Ribosomal protein bL9 from Deinococcus radiodurans poses a mixed chemical problem. At this site, aliphatic side chains lie among exposed backbone groups and charges of both signs, so a binder must cover greasy surface while giving partners to the polar groups it screens from water.

Target sequence: MQVILLEPSRLGKTGEVVSVKDGYARNWLIPQGLAVSATRTNMKTLEAQLRSIEKRQAQEKAVAEDLASRLNGVAVELSVRAGEGKIYGAVTHQDVANSLDQLGFDVDRRKIDMPKTVKEVGEYDIAYRAHPEVTIPMKLVVHAAK

Starting nanobody (VHH): QGQLVESGGGLVQPGGSLRLSCADAGSLFSTSINAWYRQAPGKERELVARISKALLVEYADFVKGRFTISRDNAKSTLYLQMNSLKPEDTAMYYCARFDKRGDERYDYWGQGTRVTVSA

The predicted pose of the binder on its target:
């Protein structure tokens, strides 16, 4: 008989429809709450949930692609205290996120890819991982301030 | 510890309907598997219906399409709509919540609500 898994196992992953021997399903999997019958009702519920997940993922990717188009050509510019080309301290992911926020972009600093240590004035290649499939290349420009 | 409180039981004629409710005072209602069980005097407790956190349902064979389990996560409430009731459905009805933490399973039970189906 076909069952829908409620937990990951050797049979498959959560939500996967698998065929198993009838006795195994009726006497073990279903009574233990490890699976449910692949009834018409459960299949409709499962299909609706998968469709909702796909729609959400498509919407998330579309939002990331819109962000990519709006950030095209944007340089993140920071003015920092420096002496002889070296800054006092380091430019952080939070500094970059704050600059983007001031430009009207709400970003997650943990998704900013930048050099491990930015301690000198100059230009740096950085990126924002807006989505697993959407990475946005940008420039970080560090200026000396008085 | 969660506390489950059933309501909606009573006396009904054969062919009648009842809607059982189970309010859950615990904070983790939406992350659990929920179920209705019943126990007639002198009999073992038996599963009536189960609903997973993904809203997938399983019914005992004796339900035969007469009962519908559902839950409202916003109200932390589990429901059992019982239609076409028969005298053999007379029992104490319990709601249950099954939490899993690692390999340990924690079962929580209500005190029950009585359903009597008689002419």
């Amino acid at each position: 008989m076909q069952v829908i898994l409620l937990e990951p196992s050797r049979l498959g992953k959560t939500g996967e429809v698998v065929s198993v021997k009838d006795g195994y399903a009726r006497n073990w999997l279903i009574p233990q709450g490890l699976a449910v019958s692949a009834t018409r009702t459960n299949m409709k519920t499962l299909e609706a949930q998968l469709r909702s997940i796909e729609k959400r993922q498509a919407q998330e990717k579309a939002v990331a692609e819109d962000l990519a188009s709006r950030l095209n050509g944007v340089a993140v510019e920071l003015s920092v205290r420096a002496g002889e080309g070296k800054i006092y301290g380091a430019v952080t992911h939070q500094d970059v996120a704050n600059s983007l926020d001031q430009l009207g972009f709400d970003v997650d600093r943990r998704k900013i890819d930048m050099p491990k240590t930015v301690k000198e004035v100059g230009e740096y290649d950085i990126a924002y991982r807006a989505h697993p499939e959407v990475t946005i290349p940008m420039k970080l420009v560090v200026h000396a301030a008085k | 510890q969660g506390q489950l409180v059933e309501s909606g039981g009573g006396l009904v004629q054969p062919g009648g309907s009842l809607r059982l409710s189970c309010a859950d005072a615990g904070s983790l209602f939406s992350t659990s598997i929920n179920a209705w069980y019943r126990q007639a005097p002198g009999k073992e407790r038996e599963l009536v219906a189960r609903i997973s956190k993904a809203l997938l349902v399983e019914y005992a064979d004796f339900v035969k399409g007469r009962f519908t389990i559902s839950r409202d996560n916003a109200k932390s409430t589990l429901y059992l709509q019982m239609n076409s009731l028969k005298p053999e459905d007379t029992a104490m009805y319990y709601c249950a919540r099954f939490d899993k933490r690692g390999d340990e399973r924690y079962d929580y039970w209500g005190q029950g609500t009585r359903v009597t189906v008689s002419a």

All structures and outcomes here are computed predictions, with no measured affinity behind them. Numbering is sequential along each chain and follows no antibody scheme. Substitutions are always in the binder, and each variant is compared with the current lead, initially the starting nanobody.

## Variant 1

In CDR2, the Val57 backbone hydrogen-bonds to target Asn42, while Glu58 rests against target Ile30 and hydrogen-bonds to the side chain and backbone of target Ser37. How do Val57→Thr and Glu58→Asp change affinity?

Prediction: They lower it, and no reliable binding geometry emerges. The shorter aspartate may not reach Ser37, though either substitution could be responsible.

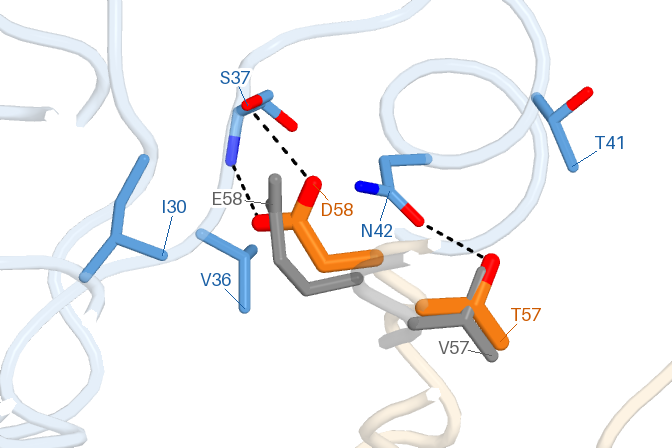
Val57→Thr and Glu58→Asp (old side chains gray, new orange) with target Ile30, Ser37 and Asn42 (blue). The close-ups each come from a single predicted structure, whose polar contacts are dashed; the discussion ignores those that don't recur across predictions.

## Variant 2

Leu56 in CDR2 nestles among target Ile4, Val36, Asn42 and Thr45, and Lys100 in CDR3 forms a salt bridge with target Glu7. What happens to binding with Leu56→Thr and Lys100→Asn?

Prediction: Binding decreases, and the nanobody cannot be placed with confidence. Giving up both hydrophobic bulk and a charge pair is a plausible cause.

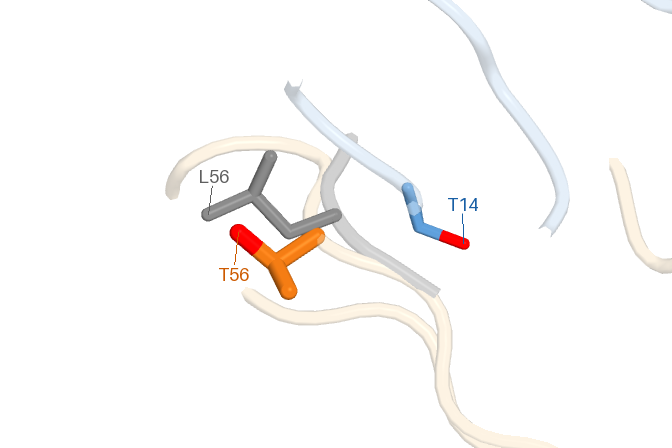
Leu56→Thr with target Thr14.

## Variant 3

The backbone of Ala54 in CDR2 hydrogen-bonds to target Gln49, and Lys100 pairs with target Glu7. Does a variant with Ala54→Ser and Lys100→Arg retain, exceed or fall short of the current lead's binding?

Prediction: It probably falls short. The positive charge is preserved, and the modelled complex is too uncertain to suggest a cause.

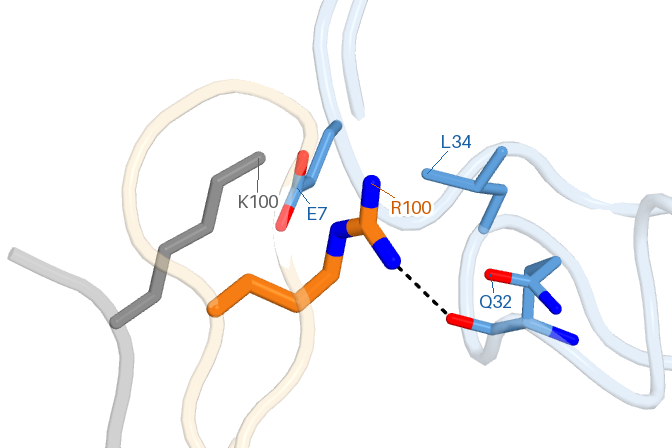
Lys100→Arg with target Glu7, Gln32 and Leu34.

## Variant 4

Leu56 covers the patch around target Ile4 and Val36, whereas Arg105 in CDR3 only grazes target Gln32. Does binding drop with Leu56→Val and Arg105→Ser?

Prediction: Yes, it drops, leaving no dependable pose. Valine may be too short to fill the patch, although the arginine's loss could also matter.

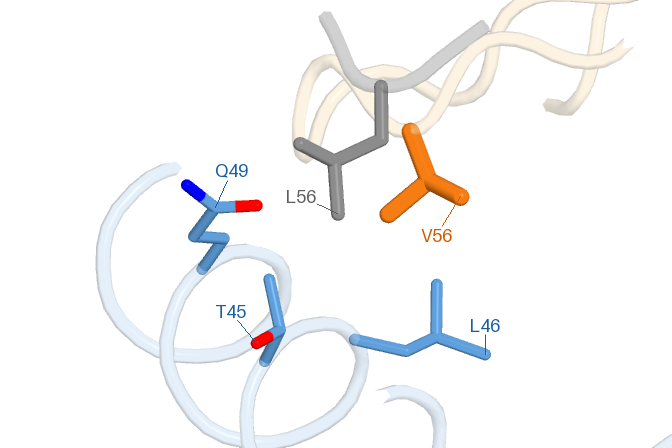
Leu56→Val with target Thr45, Leu46 and Gln49.

## Variant 5

Ala54 bonds through its backbone to target Gln49, and Glu58 engages target Ile30 and Ser37. Do Ala54→Leu and Glu58→Asp raise, lower or preserve binding?

Prediction: They raise it slightly, making this the current lead. Leu54 brushes several target residues, including Leu46 and Gln49, while Asp58 skims target Ile30 and Val36 without the Ser37 bonds. Binder Arg50 loses its hydrogen bond to the target Pro31 backbone. New packing of Leu56 against target Leu46 may offset these losses.

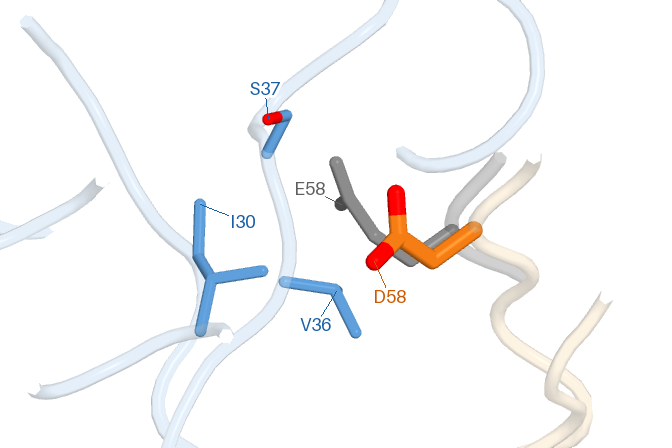
Glu58→Asp with target Ile30, Val36 and Ser37.

## Variant 6

Lys53 in CDR2 just reaches target Leu6, and Leu54 and Asp58 make only the light contacts described above. How do Lys53→Gln, Leu54→Ala and Asp58→Glu change affinity?

Prediction: They raise it, and all three carry forward. Gln53 hydrogen-bonds to target Arg56, Ala54 meets target Ile53, and Glu58 regains the Ser37 bonds. The current lead now differs from the start only by Gln53, which points to a benefit from that residue. A neutral amide plausibly suits the nearby arginine better than a positive lysine does.

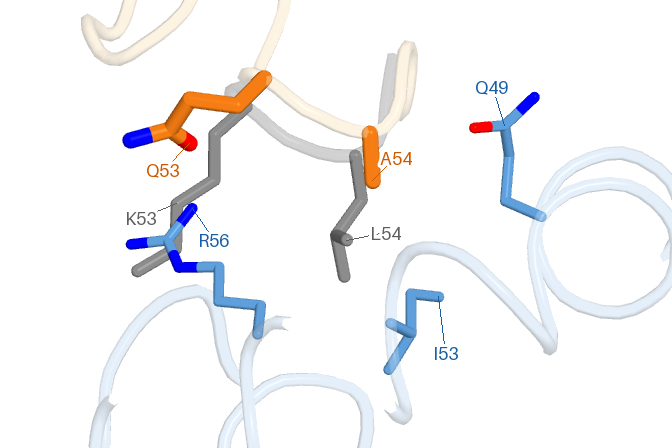
Lys53→Gln and Leu54→Ala with target Gln49, Ile53 and Arg56.

## Variant 7

Leu55 in CDR2 lightly contacts target Thr45 and Gln49, and the Val57 backbone bonds to target Asn42. What happens to binding with Leu55→Gly and Val57→Ile?

Prediction: Binding decreases sharply. With no trustworthy structure, the effect of glycine's flexibility cannot be separated from that of isoleucine's bulk.

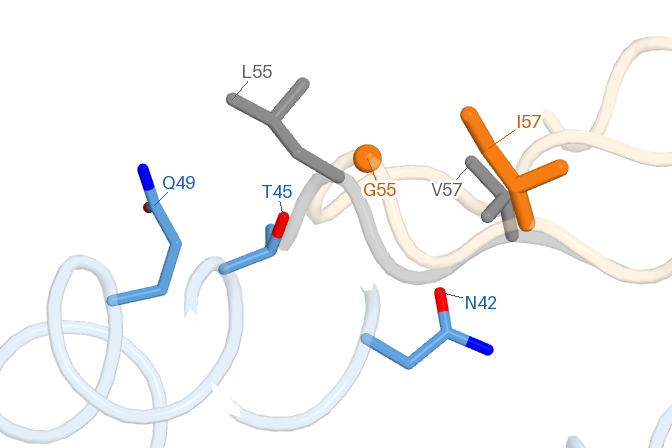
Leu55→Gly and Val57→Ile with target Asn42, Thr45 and Gln49.

## Variant 8

Gln53, Ala54 and Val57 contact target Arg56, Ile53 and Asn42, respectively. With Gln53→Arg, Ala54→Leu and Val57→Ile, does binding match, exceed or fall short of the current lead's?

Prediction: It falls far short. Arg53 bonds to the target Leu6 backbone instead, Leu54 makes only glancing contacts, and Ile57 keeps the Asn42 bond. Binder Ile33 also loses its packing against Leu6. Trading the Arg56 hydrogen bond for a like charge may contribute.

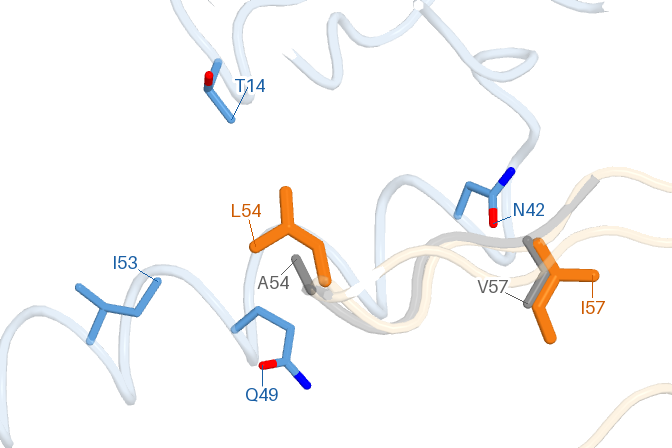
Ala54→Leu and Val57→Ile with target Thr14, Asn42, Gln49 and Ile53.

## Variant 9

Val57 bonds to target Asn42, while Asp99 in CDR3 has no stable target contact. Does binding drop with Val57→Ile and Asp99→Glu?

Prediction: Yes, slightly. The Asn42 bond persists and Glu99 finds no steady partner, but Lys100 loses its salt bridge to target Glu7. A new hydrogen bond from binder Tyr37 to the target Pro31 backbone may partly compensate.

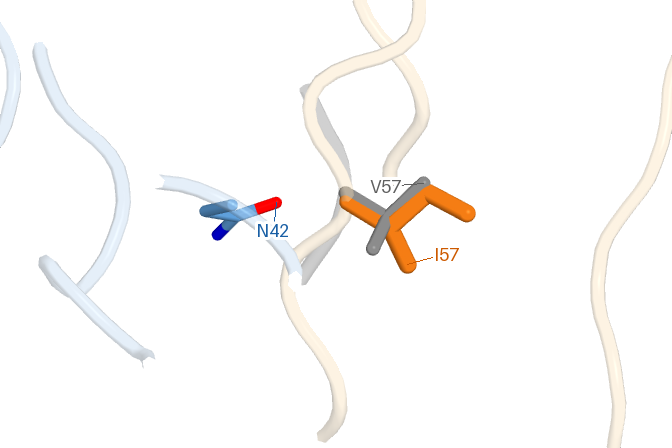
Val57→Ile with target Asn42.

## Variant 10

Gln53 hydrogen-bonds to target Arg56, and Val57 to target Asn42. Do Gln53→Lys and Val57→Thr raise, lower or preserve binding?

Prediction: They lower it greatly, and no convincing complex forms. Lysine cannot accept a hydrogen bond from arginine and may be repelled, while threonine could add its own cost.

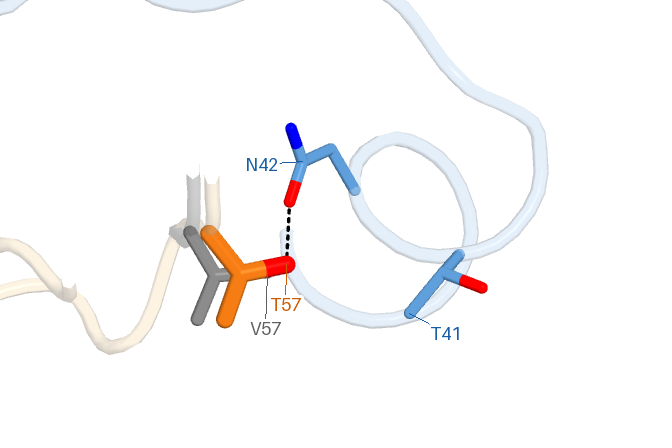
Val57→Thr with target Thr41 and Asn42.

## Variant 11

Val57 holds target Asn42 through its backbone, and Glu58 meets target Ile30 and Ser37. How do Val57→Ile and Glu58→Asp change affinity?

Prediction: They lower it steeply, leaving the binder's placement uncertain. Shortening the acid may forfeit the Ser37 bonds, but variant 5 tolerates aspartate, so its cost seems to depend on the accompanying residues.

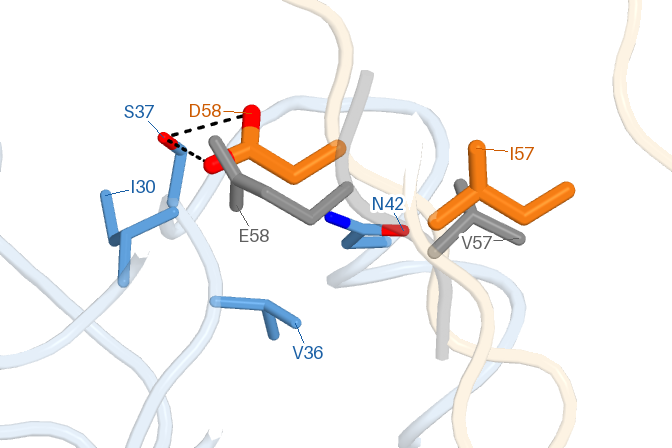
Val57→Ile and Glu58→Asp with target Ile30, Ser37 and Asn42.

## Variant 12

Val57 bonds to target Asn42, and Lys100 pairs with target Glu7 while lying near target Arg110. What happens to binding with Val57→Ile and Lys100→Arg?

Prediction: Binding decreases. The Asn42 bond and Glu7 bridge both survive, and binder Asp103 gains a salt bridge to target Lys111, so the contacts do not explain the decline.

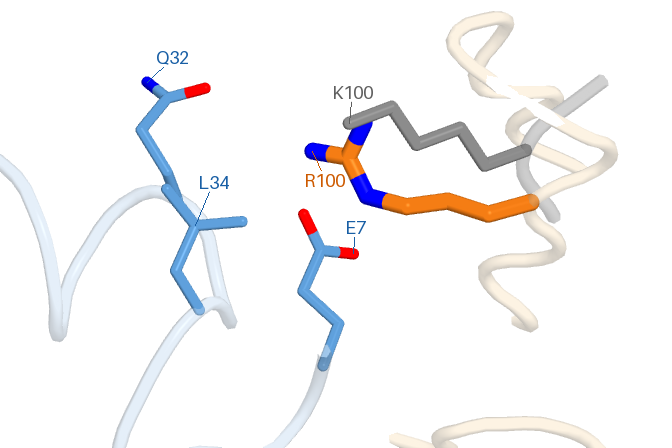
Lys100→Arg with target Glu7, Gln32 and Leu34.

## Variant 13

Leu56 sits among target Ile4, Val36, Asn42, Thr45 and Leu46, while Arg105 skims target Gln32. With Leu56→Met and Arg105→Ser, does binding match, exceed or fall short of the current lead's?

Prediction: It falls far short, with no reliable pose. Methionine is also hydrophobic, so leucine's branched shape may matter. However, Arg105→Ser is shared with variant 4 and could contribute to both losses.

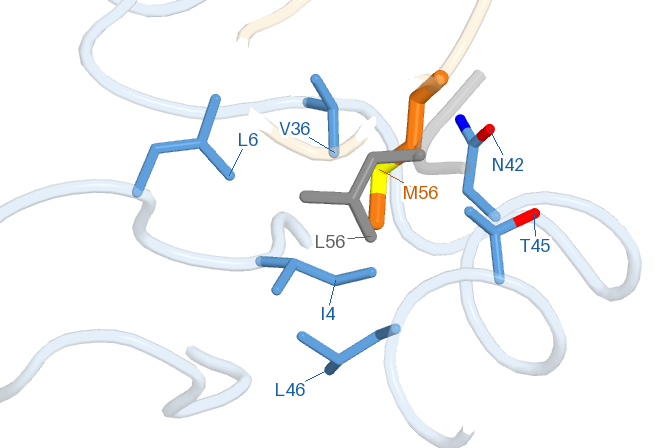
Leu56→Met with target Ile4, Val36, Thr45 and Leu46.

## Variant 14

Ile33 in CDR1 lies against target Leu6, and Leu55 grazes target Thr45 and Gln49. Does binding drop with Ile33→Gln and Leu55→Gly?

Prediction: No, it climbs, and this becomes the current lead. Gln33 hydrogen-bonds to the backbone of target Gly33, and Gly55 only brushes Thr45. Binder Asp103 gains a salt bridge to target Lys111 and a hydrogen bond to target Tyr128, while Arg50 loses its bond to the target Ile30 backbone. The added polar contacts may explain the gain, but neither substitution can be credited alone.

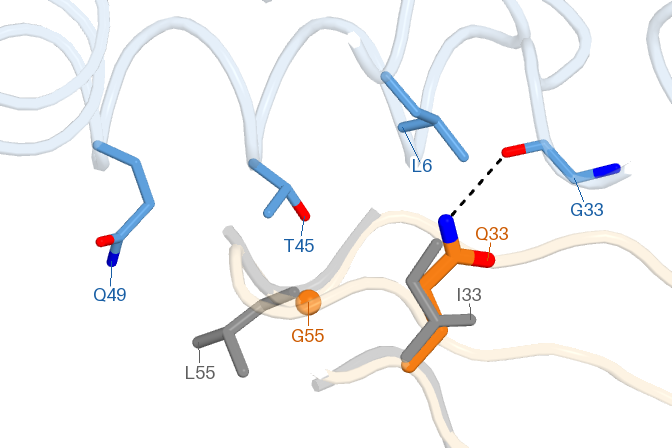
Ile33→Gln and Leu55→Gly with target Leu6, Gly33, Thr45 and Gln49.

## Variant 15

Gln53 bonds to target Arg56, and Lys100 pairs with target Glu7. Do Gln53→Lys and Lys100→Arg raise, lower or preserve binding?

Prediction: They lower it greatly. Arg100 keeps the bridge and adds a bond to the target Gln32 backbone, but Lys53 has no lasting partner. Asp103 releases target Lys111 and Tyr128, and Leu56 leaves target Leu46. These losses likely outweigh the gains.

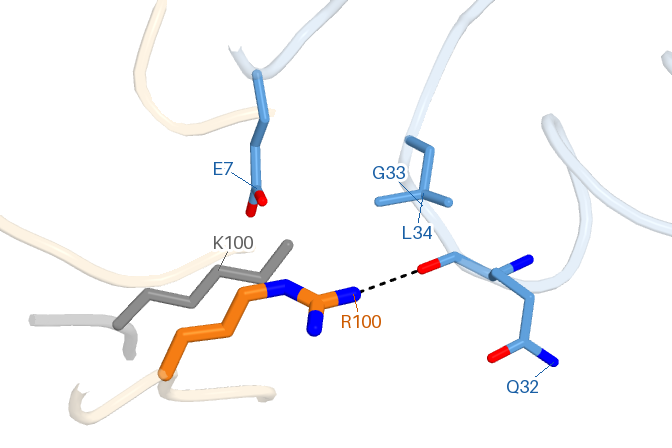
Lys100→Arg with target Glu7, Gln32, Gly33 and Leu34.

## Variant 16

Leu56 fills the patch around target Ile4 and Val36, while Glu58 contacts target Ile30 and Val36 and bonds to Ser37. How do Leu56→Phe and Glu58→Val change affinity?

Prediction: They lower it sharply, and the nanobody docks differently. Phe56 lies against a shifted patch including target Leu46, Leu50 and Ile53, while Val58 scarcely reaches target Leu6 and Val36. The ring may be too large for the original site, and valine's side chain cannot hydrogen-bond.

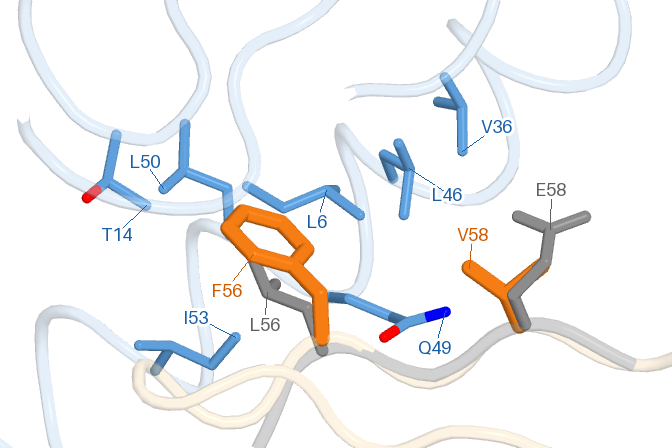
Leu56→Phe and Glu58→Val with target Leu6, Val36, Leu46, Leu50 and Ile53.

## What does this target want from a binder?

Variant 14 is the best overall, ranking far above the start with a moderately confident predicted interface. It carries Ile33→Gln, Lys53→Gln and Leu55→Gly.

Final sequence: QGQLVESGGGLVQPGGSLRLSCADAGSLFSTSQNAWYRQAPGKERELVARISQAGLVEYADFVKGRFTISRDNAKSTLYLQMNSLKPEDTAMYYCARFDKRGDERYDYWGQGTRVTVSA

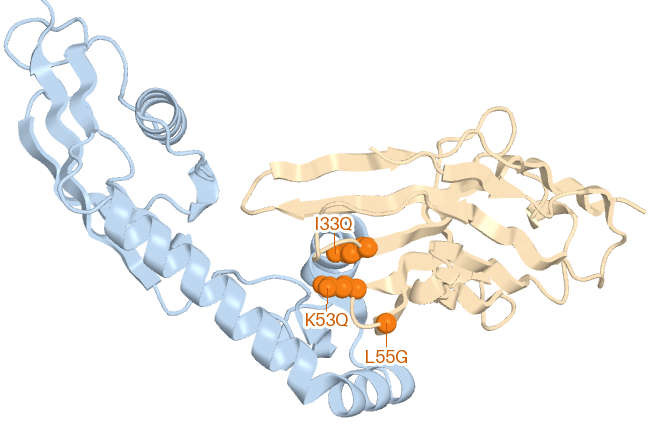
The final complex, with the target pale blue, the binder pale orange and side chains that differ from the start as orange spheres.

The predictions favor an interface centred on CDR2. Leu56 supplies a branched aliphatic side chain for target Ile4, Val36 and Leu46, Glu58 an acid long enough to reach target Ser37, and Gln53 a neutral partner for target Arg56. Arg50, Ser52 and the Val57 backbone add contacts with target Pro31, Leu6 and Asn42, respectively.

Around that core, they favor Gln33 bonding to the target backbone, accompanied by Gly55, and complementary charges in CDR3: Lys100 for target Glu7 and Asp103 for target Lys111.

They disfavor a positive charge at binder position 53 and every tested replacement of Leu56, Val57 or Lys100, even conservative ones. Because those substitutions always come with others, the evidence against each is suggestive only.